# Tuning an antibody Fv against a Strongylidae acyl carrier protein

Target, an acyl carrier protein from Strongylidae: MSGKVLCFWLIWFSQVEVFGPFDPPKQLTFKQVEERVLKAIRAWDRFPADKETLLKLEADFSKDLGFDSLDQVEIMMAVEDEFGFEIPLEDSEKLKTPRDVFKYVCEREDVFE

Starting antibody Fv: VH: EVQLQQSGAELVKPGASVKLSCTASGFTFTSQFMHWVKQRPEQGLEWIGRISPSDGETKYDPKFQGKATITADTSSNTAYLQLSSLTSEDTAVYYCARITSKQYWGQGTTLTVSS VL: DIVLTQSQKFMSTSVGDRVSVTCKASQNVYFRLAWYQQKPGQSPKALIYSVIRRASGVPDRFTGSGSGTDFTLTISNVQSEDLAEYFCQQFSYTPYTFGGGTKLEIK

A model of the two together, with the target as the first chain:
């Protein structure tokens, strides 16, 4: 029976041989996804500097941040660029807050805690 | 400053293969799709496909399945387009480009397929 | 596949005029439409992205408009250096597609 090592592990159980030497796949955490989602939205080249403090996970793109439909399409493009995948239009139309984007990315990238 | 520098013109015989290159600078190569586009005077611009350099995932127009292979080398910030079983229909100018959220084009590579 | 139709293959105009290049999509492209300028012997240059957004360094005389399936690139106060071919391009659905082009001639 073998297992896996995270930076070295091993392993508090001594009876079982555990892990071969390999680098585990890089895994995103919720915190990393959250940080990158907000980073991507700020990277939109038309992001207004005076709205930086309003950019919170719960802020509605339209109601709280004042972004119109075109702005929101461009924000989704910035998210696509940050994470390196395409978001189908049907999915992107449902993402109204940074938290919605966070949940979508976590599902898409199989990120769980 | 973003630049996409493509390899030089190619003259090749029918039936051969060729590999065209596109080296990127001025942006984070792994965070952006790289696209390839074919241009012929009477056929216009045709999207061949794209690669995600972060994981190597590709997507192609079905018309180019089996003809084109797109790869990337993140250590050199270079994308490649390989074209196989060349015919006169492959004679064209080929561009690498970013054509979605940001828009940059390489200078183009002329490929001539002739006996 | 989404077909982009530019019904005018050639247009002729004079310096100082206003000209409009049209593009019709076979289905809604949801703001993911760009316009390119290509001068003889050069690669395409982006003019407009997201229907109305001017690319960096593009003069104010170039404007984009439209929505859904009907799009227009308008060139006001045409200059002699605007001699080029103009293409629309959609990037809403793969395969991404281009219009057939409109060649603008000055004079």
């Amino acid at each position: 029976m073998s297992g896996k090592v995270l930076c070295f592990w091993l392993i508090w159980f001594s009876q079982v041989e555990v892990f071969g030497p390999f680098d585990p796949p890089k895994q995103l955490t919720f915190k990393q996804v959250e940080e990158r989602v907000l980073k991507a939205i700020r990277a939109w080249d038309r992001f207004p500097a005076d709205k930086e403090t309003l950019l919170k996970l719960e802020a509605d793109f339209s109601k709280d941040l004042g972004f119109d439909s075109l702005d929101q399409v461009e924000i989704m493009m910035a998210v696509e660029d940050e994470f390196g995948f395409e978001i189908p239009l049907e999915d992107s139309e449902k993402l109204k807050t940074p938290r919605d984007v966070f949940k979508y990315v976590c599902e898409r990238e199989d990120v769980f805690e | 400053e973003v630049q996409l520098q493509q390899s030089g013109a190619e003259l090749v015989k029918p039936g051969a293969s060729v590999k065209l290159s596109c080296t990127a600078s001025g942006f984070t190569f792994t965070s952006q799709f790289m696209h390839w586009v074919k241009q012929r005077p009477e056929q216009g611009l045709e999207w061949i496909g794209r690669i995600s350099p972060s994981d190597g995932e590709t997507k192609y127009d079905p018309k180019f399945q089996g003809k084109a292979t797109i790869t990337a080398d993140t250590s050199s910030n270079t994308a490649y387009l390989q074209l196989s079983s060349l015919t006169s229909e492959d004679t064209a100018v080929y561009y690498c480009a970013r054509i979605t959220s940001k828009q940059y084009w390489g200078q183009g590579t002329t490929l001539t397929v002739s006996s | 596949d989404i077909v982009l139709t530019q019904s005018q293959k050639f247009m002729s105009t004079s310096v100082g005029d206003r000209v409009s290049v049209t593009c019709k999509a076979s289905q809604n492209v949801y703001f993911r439409l760009a316009w390119y300028q290509q001068k003889p012997g050069q690669s395409p240059k982006a003019l407009i992205y997201s229907v109305i957004r001017r690319a960096s360094g593009v003069p104010d005389r170039f404007t984009g408009s439209g929505s859904g399936t009907d799009f227009t690139l308008t060139i006001s106060n045409v200059q002699s250096e605007d001699l080029a071919e103009y293409f629309c391009q959609q990037f809403s659905y793969t395969p991404y597609t281009f219009g057939g082009g409109t060649k603008l001639e000055i004079k």

The site combined a helical surface, where Leu70, Val73 and Met77 lay among the acidic Asp71, Glu74, Glu80 and Asp81, with a loop running from Gly84 to Glu86. In the starting design, VL covered most of the helical surface, while VH met the loop, Asp81 and Asp45.

All structures and binding effects described here were computed, and none was measured in an experiment. Binder residues are labelled VH or VL and numbered sequentially along each chain; unlabelled residues belong to the target.

## 1. Alanine in place of VL Tyr30

With alanine in place of VL Tyr30, predicted binding went up. Both side chains rested against Leu89 from this CDR-L1 position, but with the smaller one the antibody shifted. VL Arg32 reached Val73 and VL Tyr93 formed a hydrogen bond to Glu90, while the hydrogen bonds from VH Ser52 to the Gly84 backbone and from VL Tyr96 to Glu86 were lost. Removing the ring may have allowed a better overall fit. The mutation was kept.

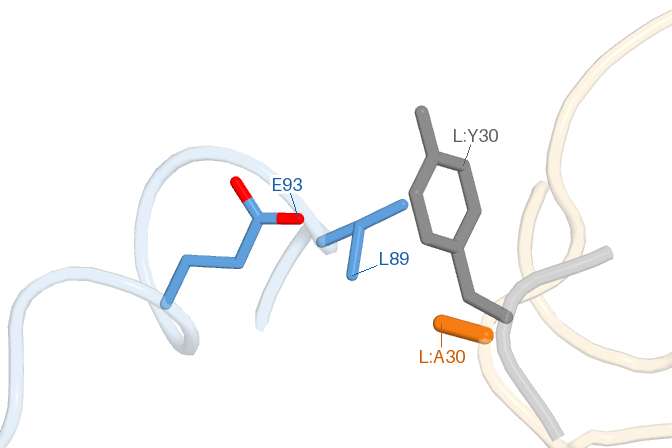
Alanine in place of VL Tyr30 beside Leu89 and Glu93, with the old side chain gray, the new one orange and target residues blue. Here and below, any dashes link polar atoms that lie close in one sampled model; the discussion ignores those that don't recur across predictions.

## 2. Leucine in place of VL Phe31

For leucine in place of VL Phe31, the prediction was far worse than for the best design so far. Leucine touched Ser69, Leu70 and Val73 just as phenylalanine had, although the bond between VL Tyr93 and Glu90 disappeared. The local contacts did not explain so large a drop; perhaps a flat ring covered this patch better than a branched chain. Phenylalanine stayed.

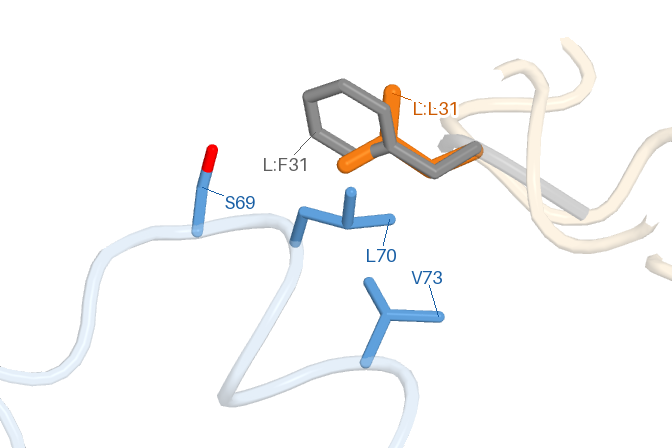
Leucine in place of VL Phe31, with Ser69, Leu70 and Val73.

## 3. Leucine in place of VH Phe33, asparagine in place of VH Ser52

The variant with leucine in place of VH Phe33 and asparagine in place of VH Ser52 was predicted to associate about as readily as the best design so far. In CDR-H1, phenylalanine had spanned Gly84, Phe85 and Glu86, whereas leucine reached only Gly84. In CDR-H2, serine had grazed Gly84, whereas asparagine lay against it and hydrogen-bonded to its backbone. A loss and a gain may have cancelled. Neither mutation was kept.

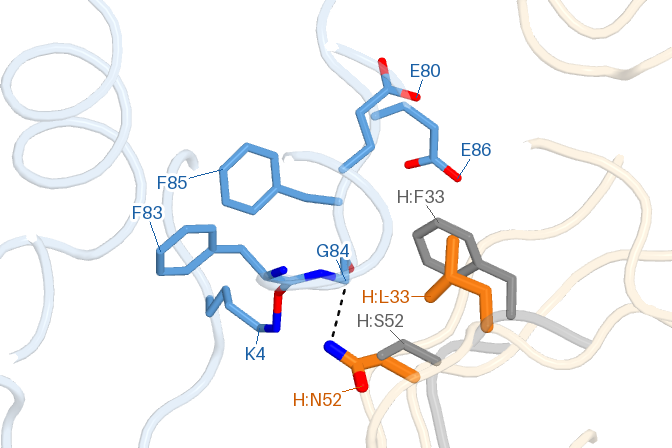
Leucine in place of VH Phe33 and asparagine in place of VH Ser52, with Phe83, Gly84, Phe85 and Glu86.

## 4. Tyrosine in place of VH Phe33, glutamine in place of VL Arg32

Tyrosine in place of VH Phe33, together with glutamine in place of VL Arg32, seemed to hurt modelled binding severely. The phenylalanine had covered the target's loop, and the arginine had touched Val73 and formed a salt bridge with Glu80. The variant could not be placed reliably on the target and was dropped. Losing the charge pair was a plausible cause, but its effect could not be separated from that of the added hydroxyl.

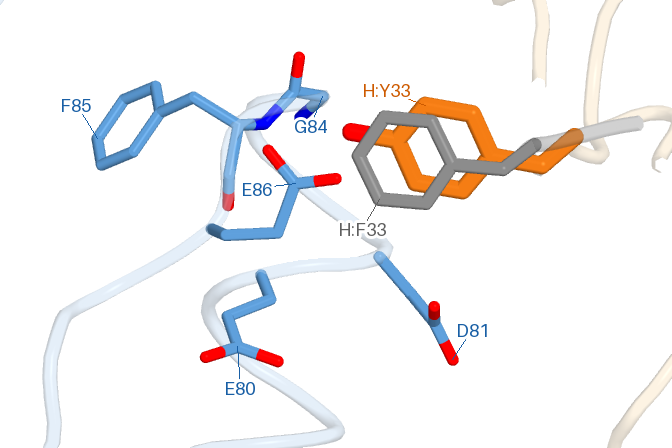
Tyrosine in place of VH Phe33, laid onto the earlier pose, with Glu80, Asp81, Gly84, Phe85 and Glu86.

## 5. Arginine in place of VH Glu57, asparagine in place of VL Phe91

With arginine in place of VH Glu57 and asparagine in place of VL Phe91, computed binding rose. The CDR-H2 glutamate had only brushed Gly84. Arginine lay against Glu17 and Phe19, hydrogen-bonded to the Phe83 backbone and formed a salt bridge with Glu109. In CDR-L3, asparagine gave up most of phenylalanine's contact with Met77, and elsewhere VL Ser50 gained contact with Leu70.

A positive charge among acidic neighbours offered the likelier explanation, though neither mutation was tested alone. Both were carried forward.

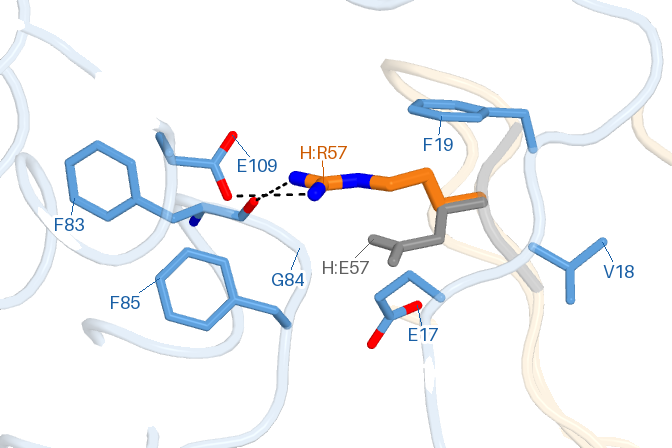
Arginine in place of VH Glu57, with the old binder laid onto the new pose, near Glu17, Phe19, Phe83 and Glu109.

## 6. Lysine in place of VH Ile51

Lysine in place of VH Ile51 drew a worse prediction. The CDR-H2 isoleucine had made no lasting contact with the target, and lysine found a salt bridge with Asp23. However, the antibody moved, gaining contacts with Asp81 while VH Phe33 left Glu80 and Phe85 and VH Arg50 lost its salt bridge to Glu86. The new charge pair apparently cost more than it supplied, and isoleucine was retained.

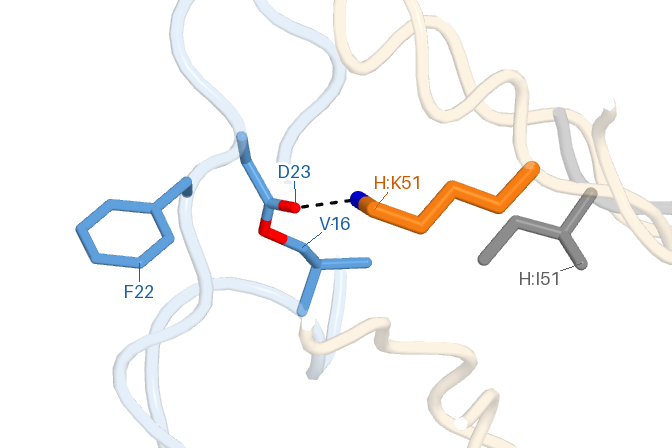
Lysine in place of VH Ile51, with Val16, Phe22 and Asp23.

## 7. Glutamate in place of VL Arg32

The variant with glutamate in place of VL Arg32 was expected to associate far less readily than the best design so far. Arginine had stretched across Val73 and Met77 to pair with Glu80. Glutamate yielded no dependable binding geometry, probably because it set one carboxylate against another. It was discarded.

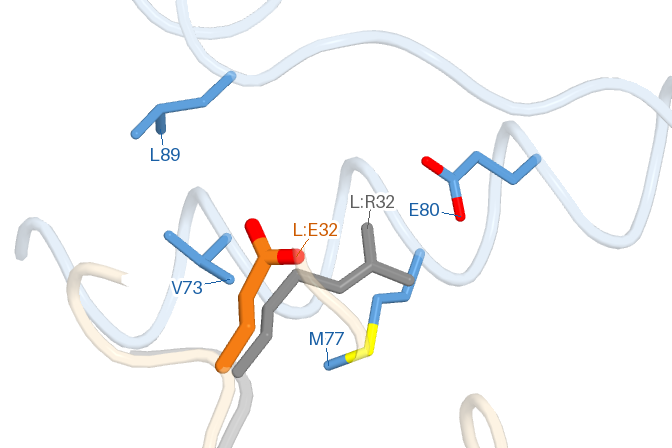
Glutamate in place of VL Arg32, laid onto the earlier pose, with Val73, Met77, Glu80 and Leu89.

## 8. Tyrosine in place of VL Ser50

Tyrosine in place of VL Ser50 appeared to do great harm to predicted binding. This CDR-L2 serine had sat against Leu70 and Glu74, hydrogen-bonding to the latter. With tyrosine, the arrangement of the complex became uncertain. Tyrosine also carries a hydroxyl, but on the end of a ring for which there was probably no room. Serine remained.

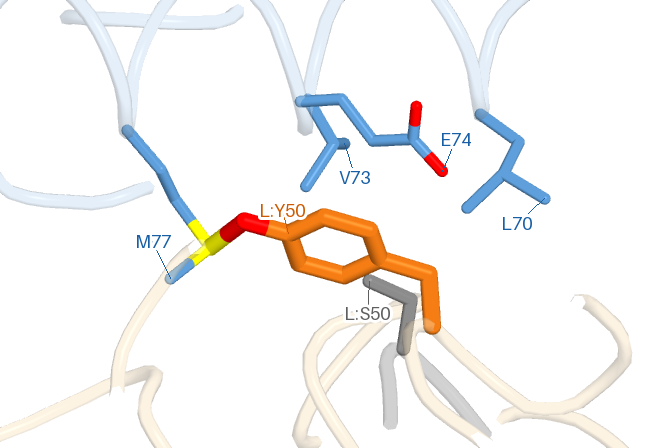
Tyrosine in place of VL Ser50, with Leu70, Val73, Glu74 and Met77.

## 9. Aspartate in place of VL Arg32

With aspartate in place of VL Arg32, predicted binding fell sharply. No trustworthy complex emerged, and arginine was kept. A short acid would be expected both to repel Glu80 and to cover less of Val73 and Met77. Together with the glutamate and glutamine variants, the latter a double mutant, this suggested a need for a long, positive side chain.

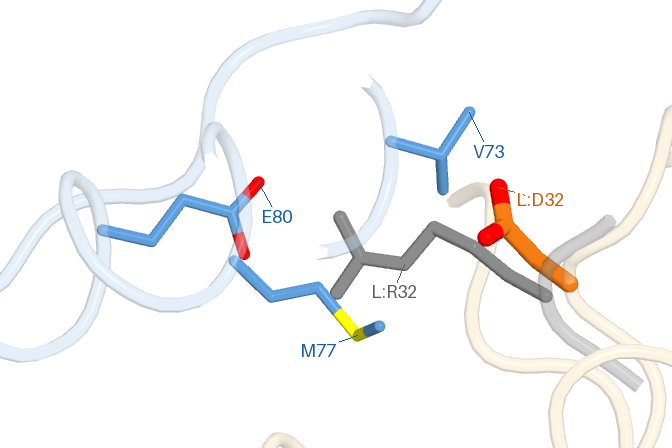
Aspartate in place of VL Arg32, laid onto the earlier pose, with Val73, Met77 and Glu80.

## 10. Phenylalanine in place of VH Thr100, tyrosine in place of VL Ala30

For phenylalanine in place of VH Thr100 with tyrosine in place of VL Ala30, the computed verdict was far worse. The CDR-H3 threonine had skimmed Met77 and Asp81, and the alanine had rested on Leu89. The variant had no well-defined position and was set aside. Restoring tyrosine undid the favorable mutation of round 1, and phenylalanine may have added crowding, but their shares were unknown.

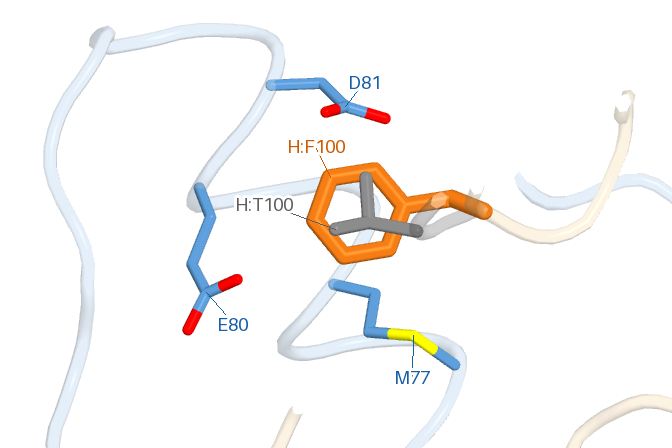
Phenylalanine in place of VH Thr100, laid onto the earlier pose, with Met77, Glu80 and Asp81.

## 11. Leucine in place of VL Ile52, asparagine in place of VL Arg53

With leucine in place of VL Ile52 and asparagine in place of VL Arg53, the antibody was predicted to associate much less readily. Both original CDR-L2 residues had touched Leu70. The arginine had also formed salt bridges with Asp71 and Glu74, despite lying against the like-charged Arg46. The variant's placement was unreliable, and it was dropped. Losing those bridges was the larger chemical change, although leucine's different branching could have contributed.

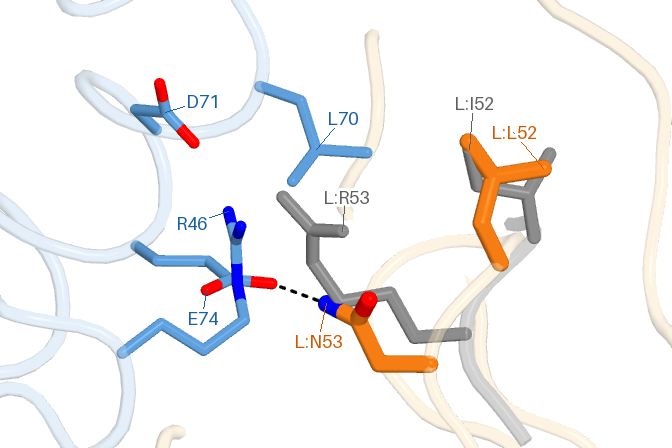
Leucine in place of VL Ile52 and asparagine in place of VL Arg53, with Arg46, Leu70, Asp71 and Glu74.

## 12. Threonine in place of VH Ser31, tyrosine in place of VH Lys59

Threonine in place of VH Ser31, with tyrosine in place of VH Lys59, seemed to weaken computed binding greatly. In CDR-H1, threonine made only glancing contact around Asp81, much as serine had. In CDR-H2, lysine had paired with Glu86, whereas tyrosine found no steady partner. VL Tyr93 also lost Glu90, and new hydrogen bonds from VH Thr100 to Asp81 and VL Tyr96 to Glu86 evidently did not compensate. The missing salt bridge was a likely but unproven cause. Neither mutation was kept.

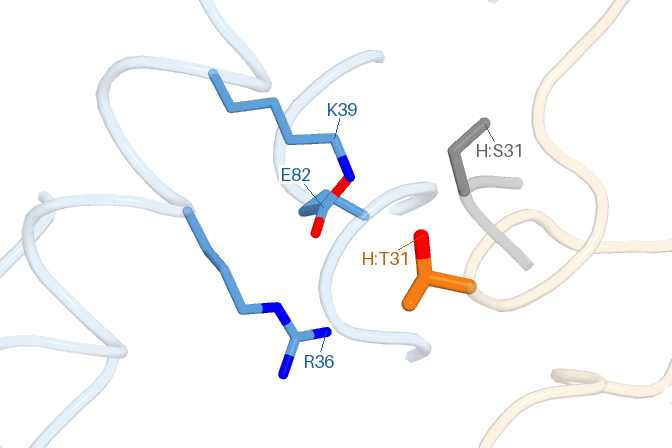
Threonine in place of VH Ser31, with the old binder laid onto the new pose, near Arg36, Lys39 and Glu82.

## 13. Lysine in place of VH Arg50

With lysine in place of VH Arg50, modelled binding went down. The CDR-H2 arginine had bridged Glu17 and Glu86, but lysine held only Glu86. VH Arg57 lost its bond to Phe83, VH Phe33 left Glu80, and VH Lys102 traded its salt bridge with Asp45 for a hydrogen bond to the Ala43 backbone. Arginine's broad guanidinium group may have supported a network that charge alone could not, and it stayed.

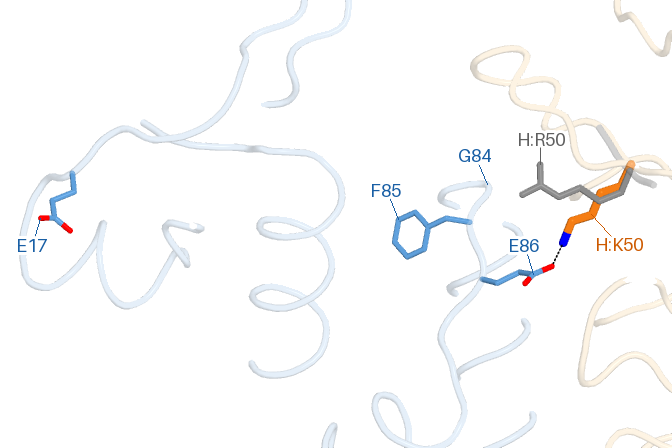
Lysine in place of VH Arg50, with Glu17, Gly84, Phe85 and Glu86.

## 14. Arginine in place of VL Tyr96

For arginine in place of VL Tyr96, the prediction was far worse. The CDR-L3 tyrosine had scarcely reached Glu86, and arginine formed a salt bridge with it. Yet the complex shifted, parting VH Phe33 from Phe85 and VL Tyr93 from Glu90 and loosening the packing of VL Arg53 against Glu74. Because VH Arg50 and VH Lys59 already engaged Glu86, another cation may have overcrowded it. The mutation was discarded.

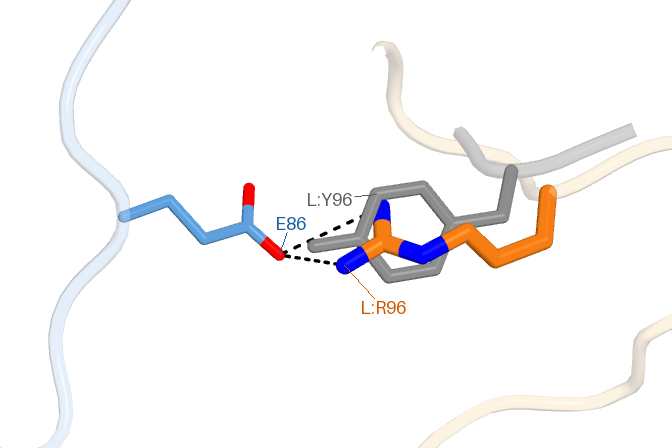
Arginine in place of VL Tyr96, with Glu86.

## 15. Tryptophan in place of VH Arg57

The variant with tryptophan in place of VH Arg57 was expected to associate far less readily than the best design so far. Arginine had engaged Glu17, Phe19, Phe83 and Glu109; tryptophan gave no credible binding mode and was dropped. Since glutamate had earlier been accommodated here with hardly any contact, the rigid bulk of the indole probably mattered alongside the lost charge.

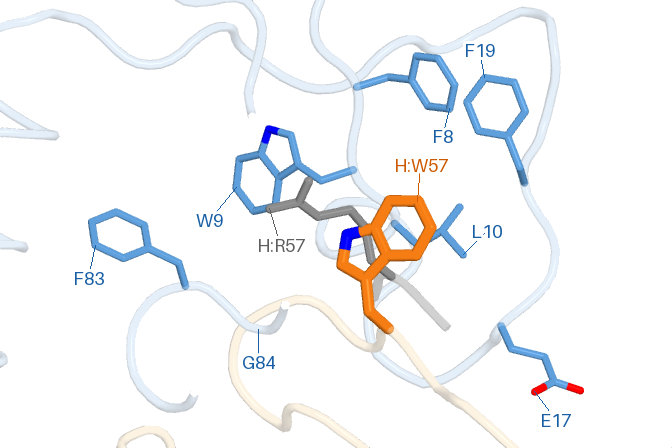
Tryptophan in place of VH Arg57, with Glu17, Phe19, Phe83 and Gly84.

## 16. Tryptophan in place of VH Phe33

Tryptophan in place of VH Phe33 appeared to hurt predicted binding. It preserved phenylalanine's contacts with Glu80, Gly84 and Phe85 and added Asp81, while VH Thr100 and VL Thr94 gained hydrogen bonds to Asp81 and Glu86, respectively. These contacts did not explain the decline. Phenylalanine was retained.

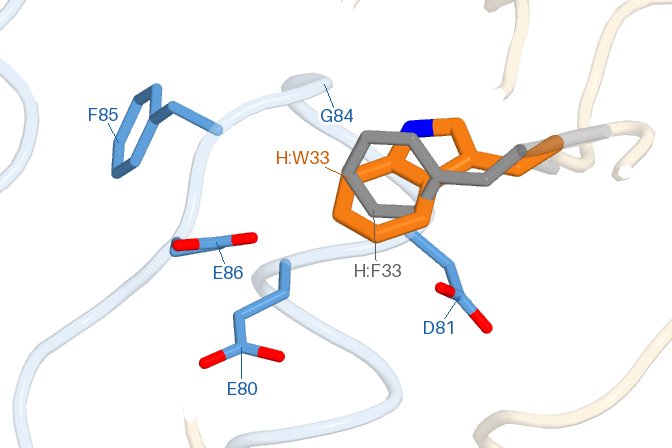
Tryptophan in place of VH Phe33, with Glu80, Asp81, Gly84, Phe85 and Glu86.

## 17. Asparagine in place of VH Asp55

With asparagine in place of VH Asp55, predicted binding went up. The CDR-H2 aspartate had lightly touched Phe22, Asp23, Pro25 and Phe83. Asparagine hydrogen-bonded to the Phe83 backbone, taking over that role from VH Arg57, while VL Ser50 packed less closely against Glu74. An amide can donate a hydrogen bond where a carboxylate cannot, and removing a negative charge near Asp23 may also have helped. The mutation was kept.

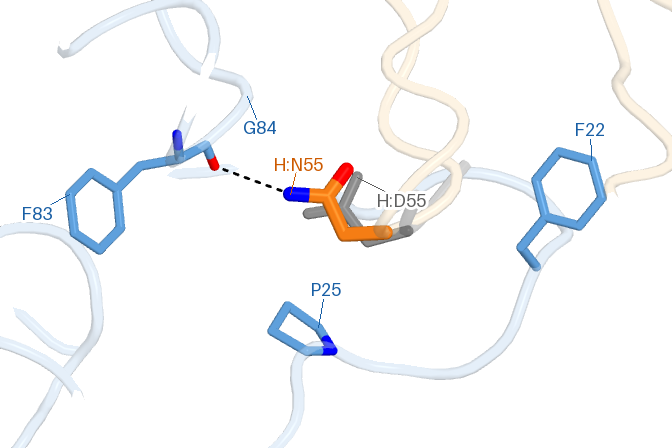
Asparagine in place of VH Asp55, with Phe22, Pro25, Phe83 and Gly84.

## The resulting design

Round 17 gave the best design overall, predicted to bind far better than the start and with a confidently modelled interface. It carried VH Asn55, VH Arg57, VL Ala30 and VL Asn91.

Final sequence: VH: EVQLQQSGAELVKPGASVKLSCTASGFTFTSQFMHWVKQRPEQGLEWIGRISPSNGRTKYDPKFQGKATITADTSSNTAYLQLSSLTSEDTAVYYCARITSKQYWGQGTTLTVSS VL: DIVLTQSQKFMSTSVGDRVSVTCKASQNVAFRLAWYQQKPGQSPKALIYSVIRRASGVPDRFTGSGSGTDFTLTISNVQSEDLAEYFCQQNSYTPYTFGGGTKLEIK

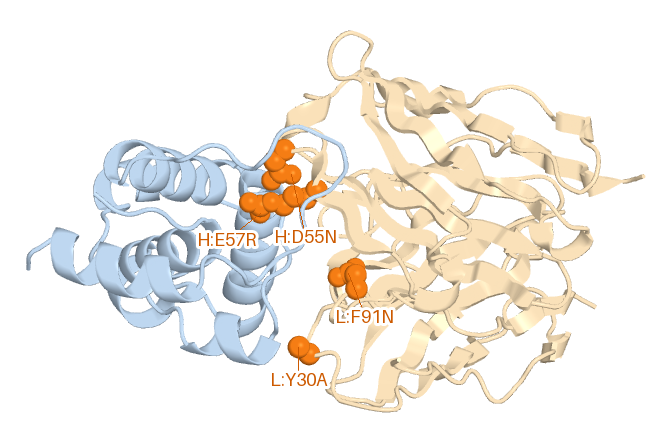
The whole final complex, with the target pale blue, the binder pale orange and side chains that differ from the start as orange spheres.

## What this target wants from a binder

The predictions favored positive side chains matched to particular acids: VL Arg32 to Glu80, VL Arg53 to Asp71 and Glu74, VH Arg50 and VH Lys59 to Glu86, and VH Arg57 to Glu109. Single mutations supported arginine at VL 32, VH 50 and VH 57, whereas the evidence for VL Arg53 and VH Lys59 came only from double mutants.

Among these charges, the models favored phenylalanine at VL 31 over Leu70 and Val73, and nothing tried surpassed phenylalanine at VH 33 against the Gly84 loop. They preferred small residues at VL 30, beside Leu89, and VL 50, beside Glu74, and a neutral hydrogen-bond donor at VH 55 for the Phe83 backbone.

They disfavored acids facing Glu80 and large rings at VL 30, VL 50 or VH 57. They also disfavored extra cations at VH 51 and VL 96, where a new salt bridge came with a shifted antibody and the loss of established contacts.